Researcher: The target is the bacterial nucleoid-associated protein EspR: MSKTFAARLNRLFDTVYPPGRGPHTSAEVIGALKAEGVTMSAPYLSQLRSGNRTNPSATTMTALANFFRIKPAYFTDDEYYEKLDKELTWLASMRDEGVRRIAARTVGLSQESQQDLAQKVDELRRRENLDG

The starting design is a 92-residue minibinder: SKKEKEMEKKVKEVMKKVSEFLSNYIKDEKDRKKIEKITKKILRKALRRESTFLSAYEELRSEVKKVNPNVNEYVIIVLMEKIYYARITFNR

The two are predicted to dock like this:
Amino acid sequence: MSKTFAARLNRLFDTVYPPGRGPHTSAEVIGALKAEGVTMSAPYLSQLRSGNRTNPSATTMTALANFFRIKPAYFTDDEYYEKLDKELTWLASMRDEGVRRIAARTVGLSQESQQDLAQKVDELRRRENLDG
Amino acid sequence: SKKEKEMEKKVKEVMKKVSEFLSNYIKDEKDRKKIEKITKKILRKALRRESTFLSAYEELRSEVKKVNPNVNEYVIIVLMEKIYYARITFNR
């Protein structure tokens, strides 16, 4: 099922930001849009993100999409949304602190130990019903 | 073409960040240069939509480990983040 405009917008805030920093803030987005000649008030953006405002204009959708460097189709085309969202999930996985800590702690493991670890990961994924 | 020029500009931007990152984690200059070359190849495939996440990850990990089997998995994950952020934000 399709996600609301608010849900799609918040997904971008949560996942689309340069490596080495945290998520963009609403103030940052507003400032960047102003620099490009697009005015968006903080209350209006807050209403879009909370779902209190549900019908942004095409101009608004395009400005937000351009900030995140993605196509406006993300907001309006369900197939495009679903395709991109899978990639956002992969990106988010690469940032996960727990995943990164486990990866870092593999330093020095023998080949045999790495294979054993892989088997344990497979067991956990099956237990959690993650591989289908 | 205009698309290829845009892609190469993006590649240049990303590889500057990759080189900075690798300088902190890969001491040997020879290894660093080889890993940068591998990363650039995989980045280009990702920007062209010629790979999946898993295929890119597996190729990156495999090729990097051939250069130096002691490279930390953390390095692979950080490189993949840089590649996939670039892929996601590269308009076609």

Where do they meet?

Modeller: Binder helix 4 lies along a target surface that runs from the V16–P19 loop, across L88, L91 and M94, to A103 and A104, with charged E87, R95 and R100 alongside. Binder helix 3 meets target W90. All structures and binding outcomes here are computed, not measured.

Researcher: Binder Y85 touches target V16 through P19 and L91, and binder I88 touches target L84, E87, L88 and L91. Do Y85M and I88M increase binding, decrease it or leave it unchanged?

Modeller: Predicted binding decreases sharply, and the complex has no reliable pose. Flexible methionines probably replace the ring and branched side chain poorly, though either change could be responsible.

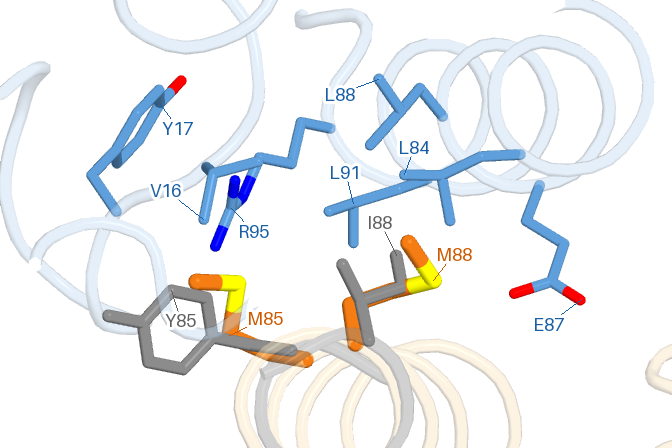
I88M and Y85M near target Y17, L88 and L91, with old side chains gray, new ones orange and target residues blue. Here and below, any dashes link polar atoms that lie close in one sampled model; only those that persist from model to model count as bonds in the text.

Researcher: Binder I77 rests on target M94, and binder V78 grazes target R100. How do I77E and V78A affect the favourability of binding?

Modeller: It goes down in the prediction. E77 keeps M94 and pairs with target R101, but binder E81 loses its salt bridge to R100. Charge may suit this greasy spot poorly.

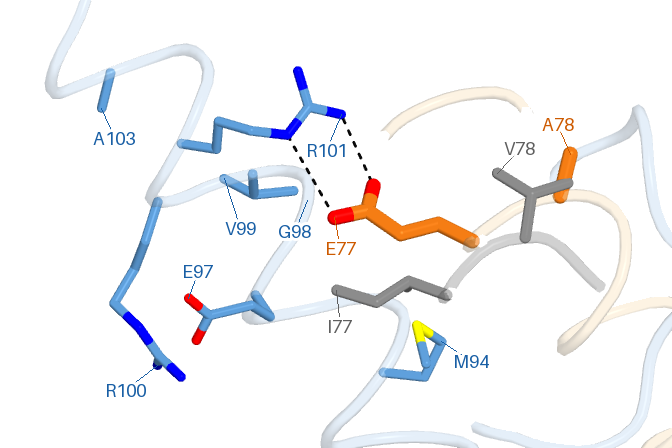
I77E and V78A near target M94, R100 and R101.

Researcher: Binder F53 lies against target W90 and M94, while binder R92 brushes target K71. Do F53I and R92A strengthen the hold?

Modeller: No, predicted binding stays roughly where it was. I53 keeps only W90, and A92 has no steady contact. Binder Y84 now reaches M94, perhaps compensating.

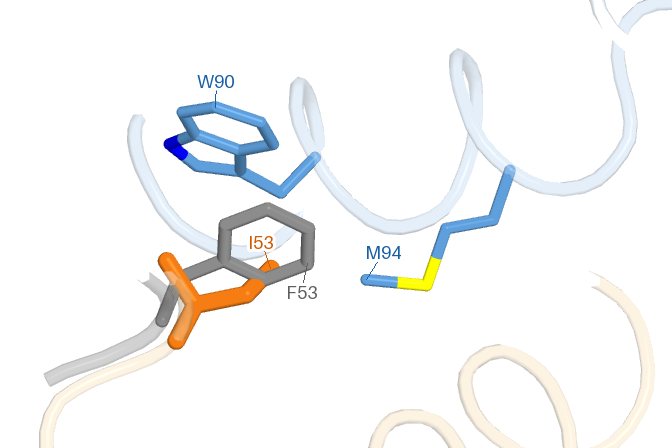
F53I beside target W90 and M94.

Researcher: How would you classify I77V with R92A, at those same M94 and K71 contacts?

Modeller: Predicted binding increases, making this variant the current lead. V77 still touches target M94, and A92 lets go of K71. The smaller hydrophobe may fit more comfortably, but no new contact explains the gain.

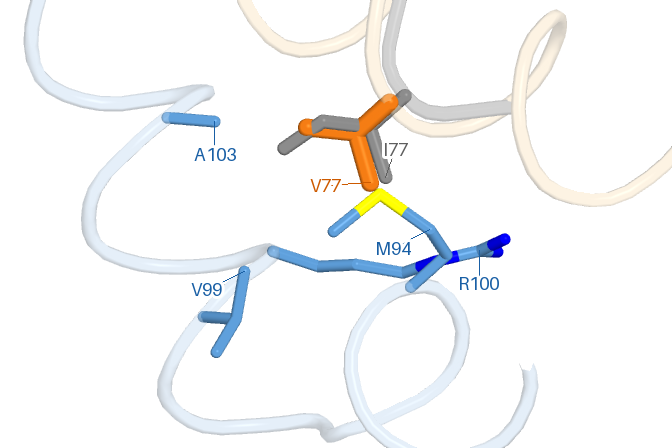
I77V near target M94, R100 and A103.

Researcher: Binder E73 touches target A103, and binder Y84 touches target E87. What do E73L and Y84W do to favourability?

Modeller: The modelled favourability goes up, so both join I77V and R92A in the current lead. L73 offers A103 a nonpolar partner, and W84 adds a hydrogen bond to E87. Either could help.

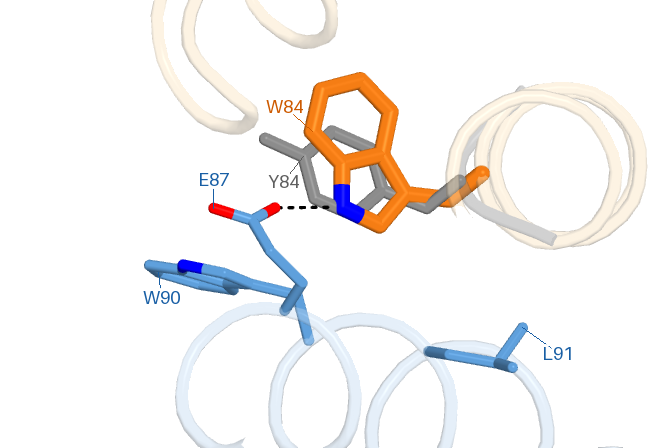
Y84W near target E87, W90 and L91.

Researcher: Binder F53 covers target W90 and M94, and W84 has that hydrogen bond. Do F53W and W84Y tighten binding?

Modeller: No, it is predicted to weaken. W53 keeps both partners, but binder L54 loses W90, and Y84 lacks the bond to E87. Crowding and the missing bond are both plausible costs.

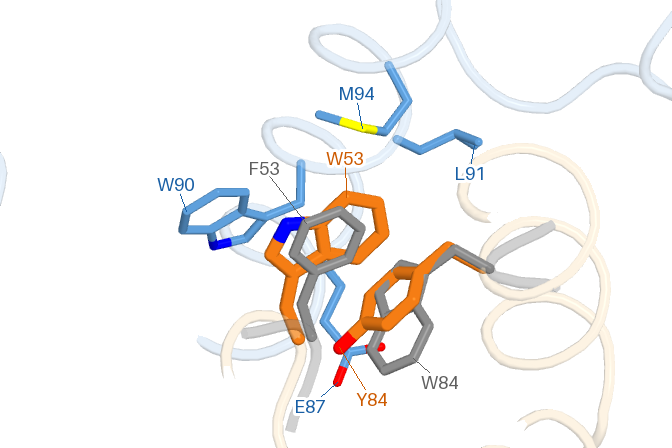
W84Y and F53W near target E87, W90 and M94.

Researcher: Binder Y74 lies on target R100 and A104. Which way does binding move with Y74N plus F53E, at the W90 and M94 contact?

Modeller: A large decrease is predicted. E53 loses M94, N74 shifts to hydrogen-bond with target R101, and binder N72 loses its bond to the A104 backbone. Small or charged side chains probably cover these patches less well than rings.

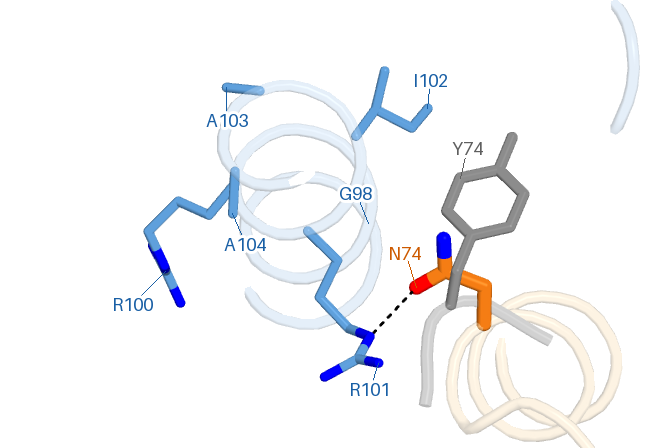
Y74N near target R100, R101 and A104.

Researcher: Binder V78 skims target R100, and binder T89 touches target R69. How does favourability respond to V78H and T89S?

Modeller: It falls in the model. H78 hydrogen-bonds to R100 and S89 keeps R69, but binder N72 leaves target A104. The new bond may come at the price of displacing that loop.

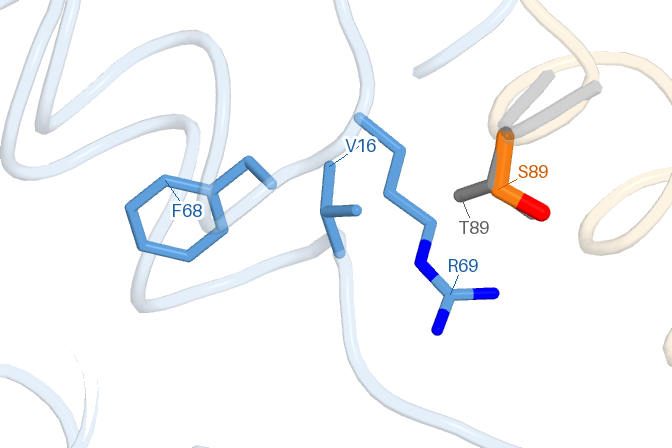
T89S near target V16, F68 and R69.

Researcher: Binder L73 sits on target A103, and F53 on target W90 and M94. Do F53G and L73I give a firmer grip?

Modeller: No, the predicted grip loosens. G53 hardly reaches W90, and I73 trades A103 for a glancing touch on target T106. Lost nonpolar packing is a likely cause, and glycine may also destabilise helix 3.

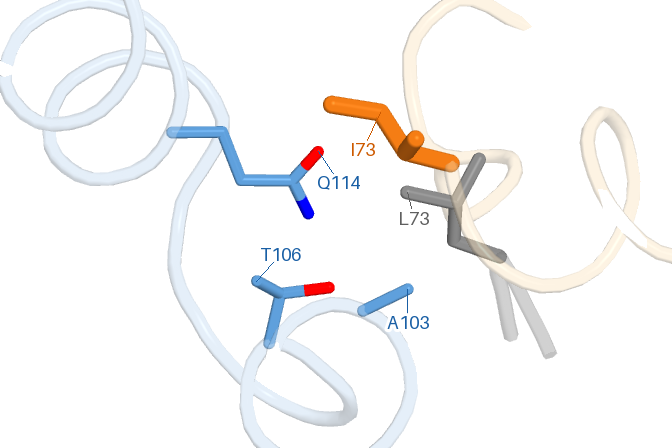
L73I near target A103 and T106.

Researcher: Binder V78 and A92 have little contact with the target. What is the effect of V78N and A92Y?

Modeller: Computed binding decreases. N78 and Y92 only graze target R100 and K71, while binder N72 and Y74 both lose target A104. The contacts don't show why that end shifts.

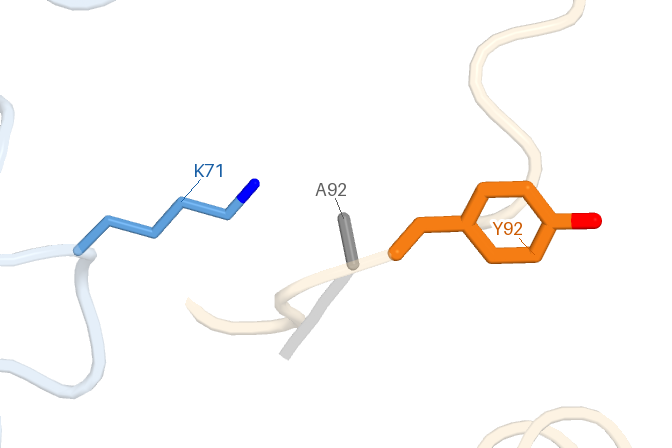
A92Y beside target K71.

Researcher: Binder T89 meets target R69, and binder N91 brushes target K71. Is binding more or less favourable with T89E and N91M?

Modeller: Less, by the prediction. E89 touches R69 without forming a salt bridge, and M91 remains marginal. Binder N72 loses packing against target A104, but the cause is unclear.

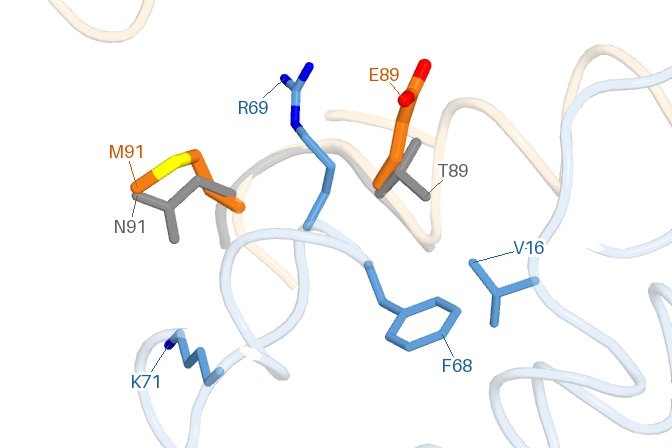
T89E and N91M near target R69 and K71.

Researcher: Binder Y74 contacts target R100 and A104, and binder M80 contacts target M94. Do Y74F and M80E strengthen binding?

Modeller: No, it is expected to be much weaker. F74 only skims R100 and A103, E80 puts a charge against M94, and binder W84 loses its hydrogen bond. The missing hydroxyl, the new charge or both may be responsible.

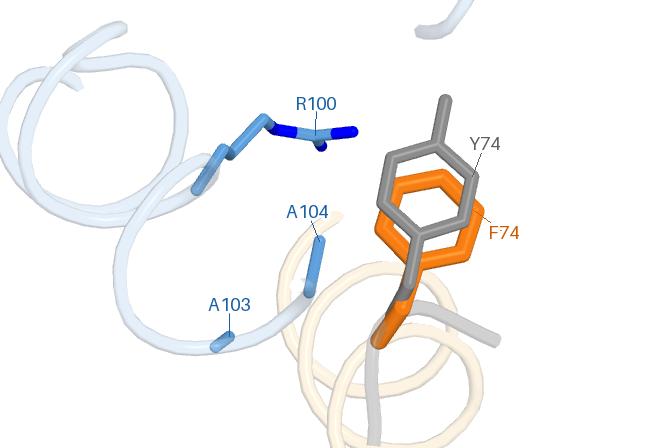
Y74F near target R100, A103 and A104.

Researcher: Binder L54 leans on target W90, and Y85 on the target's V16–P19 loop and L91. How do you classify L54D with Y85R?

Modeller: As a steep predicted decrease. D54 nearly loses W90. R85 hydrogen-bonds to the Y17 backbone but gives up V16, and binder E81 and K82 come off P19. Both mostly nonpolar patches probably suit charges poorly.

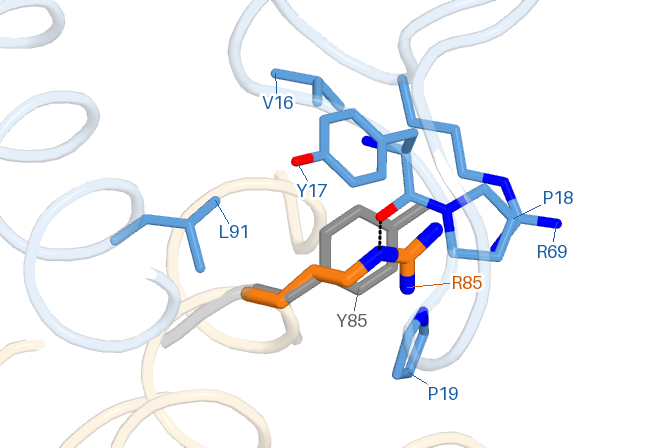
Y85R near target V16, Y17, P18, P19 and L91.

Researcher: What happens to favourability with F53W and T89K, where the current lead touches target W90, M94 and R69?

Modeller: It drops in the model. K89 adds target V16 but puts a positive charge beside R69. Binder L54 loses W90, as in the earlier W53 variant, suggesting that the bigger ring displaces its neighbour.

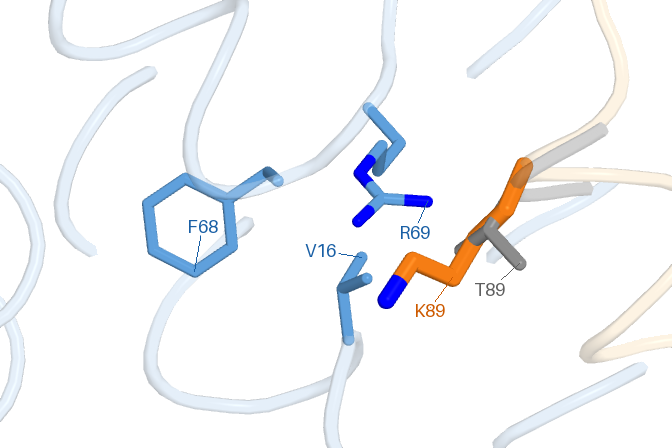
T89K near target V16, F68 and R69.

Researcher: Binder E81 touches target P19 and forms salt bridges with R95 and R100. Does E81D help the hold, together with L54R at the W90 contact?

Modeller: No, predicted binding gets weaker. D81 keeps both bridges, but R54 has no stable contact and binder N72 leaves target A104. Losing leucine's packing may matter, or the shorter acid may pull the helix out of place.

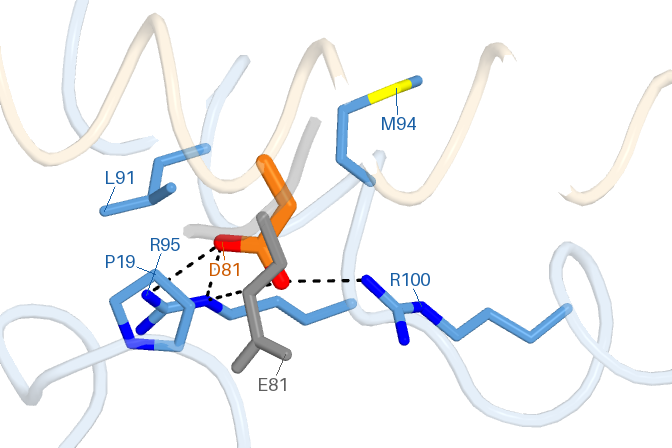
E81D near target P19, R95 and R100.

Researcher: Binder I88 now touches target E87, L88 and L91. Does I88V, with E81T at the arginine pair, raise or lower binding?

Modeller: It lowers predicted binding. T81 swaps both salt bridges for a hydrogen bond to R100, and V88 no longer reaches L91. Each seems too short for its partners.

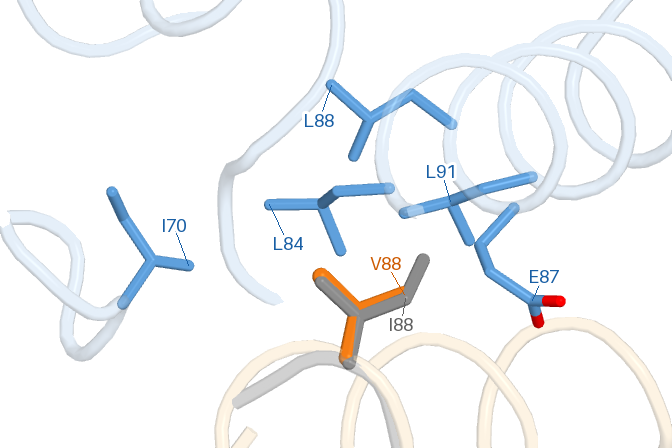
I88V near target E87, L88 and L91.

Researcher: And how favourable is I88V with E81I, starting from the same leucine and arginine contacts?

Modeller: Computed favourability goes down greatly. V88 again misses L91. I81 gains target M94 but cannot pair with either arginine. Only position 81 differs from the previous variant, so isoleucine seems worse there than threonine, probably because it offers no polar group.

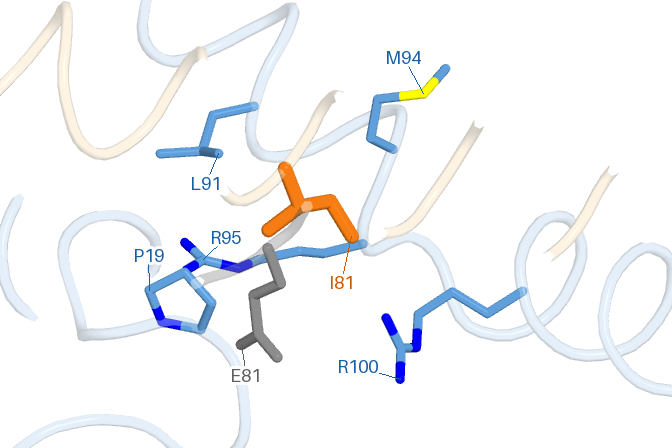
E81I near target M94, R95 and R100.

Researcher: Binder K82 touches target P19, next to E81 and its salt bridges. Do E81M and K82E strengthen binding?

Modeller: No, it is predicted to be far weaker. M81 gains target M94 but loses the bridges, and E82 touches P19 without taking them over. Binder N72 and L73 also lose target A104 and A103. An acid one position along apparently cannot substitute.

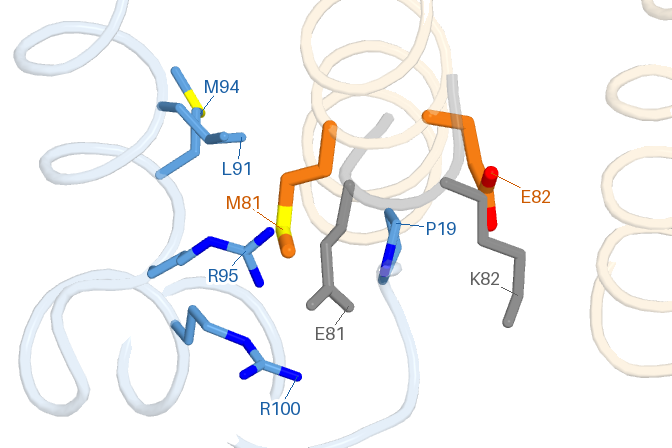
E81M and K82E near target P19, R95 and R100.

Researcher: Which design comes out best overall?

Modeller: The one carrying E73L, I77V, Y84W and R92A. It has a confidently modelled interface and is predicted to bind far better than the start: SKKEKEMEKKVKEVMKKVSEFLSNYIKDEKDRKKIEKITKKILRKALRRESTFLSAYEELRSEVKKVNPNVNLYVIVVLMEKIWYARITFNA

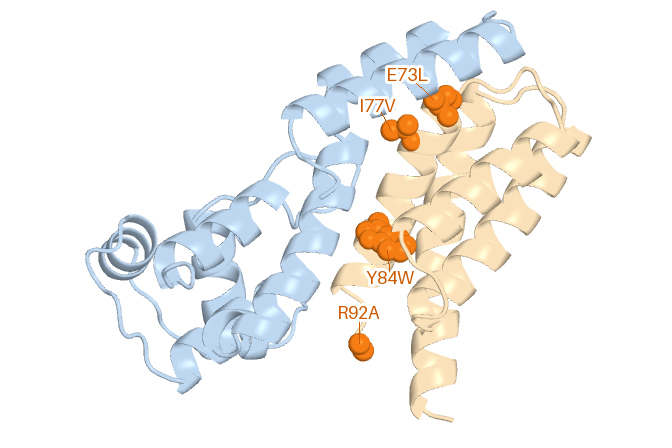
The final complex, with the target pale blue, the binder pale orange and side chains that differ from the start as orange spheres.

Researcher: What does this target want from a binder?

Modeller: The predictions favor a largely nonpolar helix face with precisely placed polar groups, though paired changes leave individual contributions uncertain. Binder Y85 covers the target's V16–P19 loop, I88 reaches target L88 and L91, and E81 pairs with target R95 and R100. Binder W84 hydrogen-bonds to target E87.

Around target W90 and M94, they favor moderately sized hydrophobes: binder F53, L54, V77 and M80, with isoleucine apparently tolerated at 53. Binder N72, L73 and Y74 hold the target's A103–A104 end, which many weaker variants loosen.

Avoid charges on the nonpolar patches, tryptophan or glycine at binder position 53, hydrophobes at 81, and new hydrogen bonds gained at the expense of existing packing.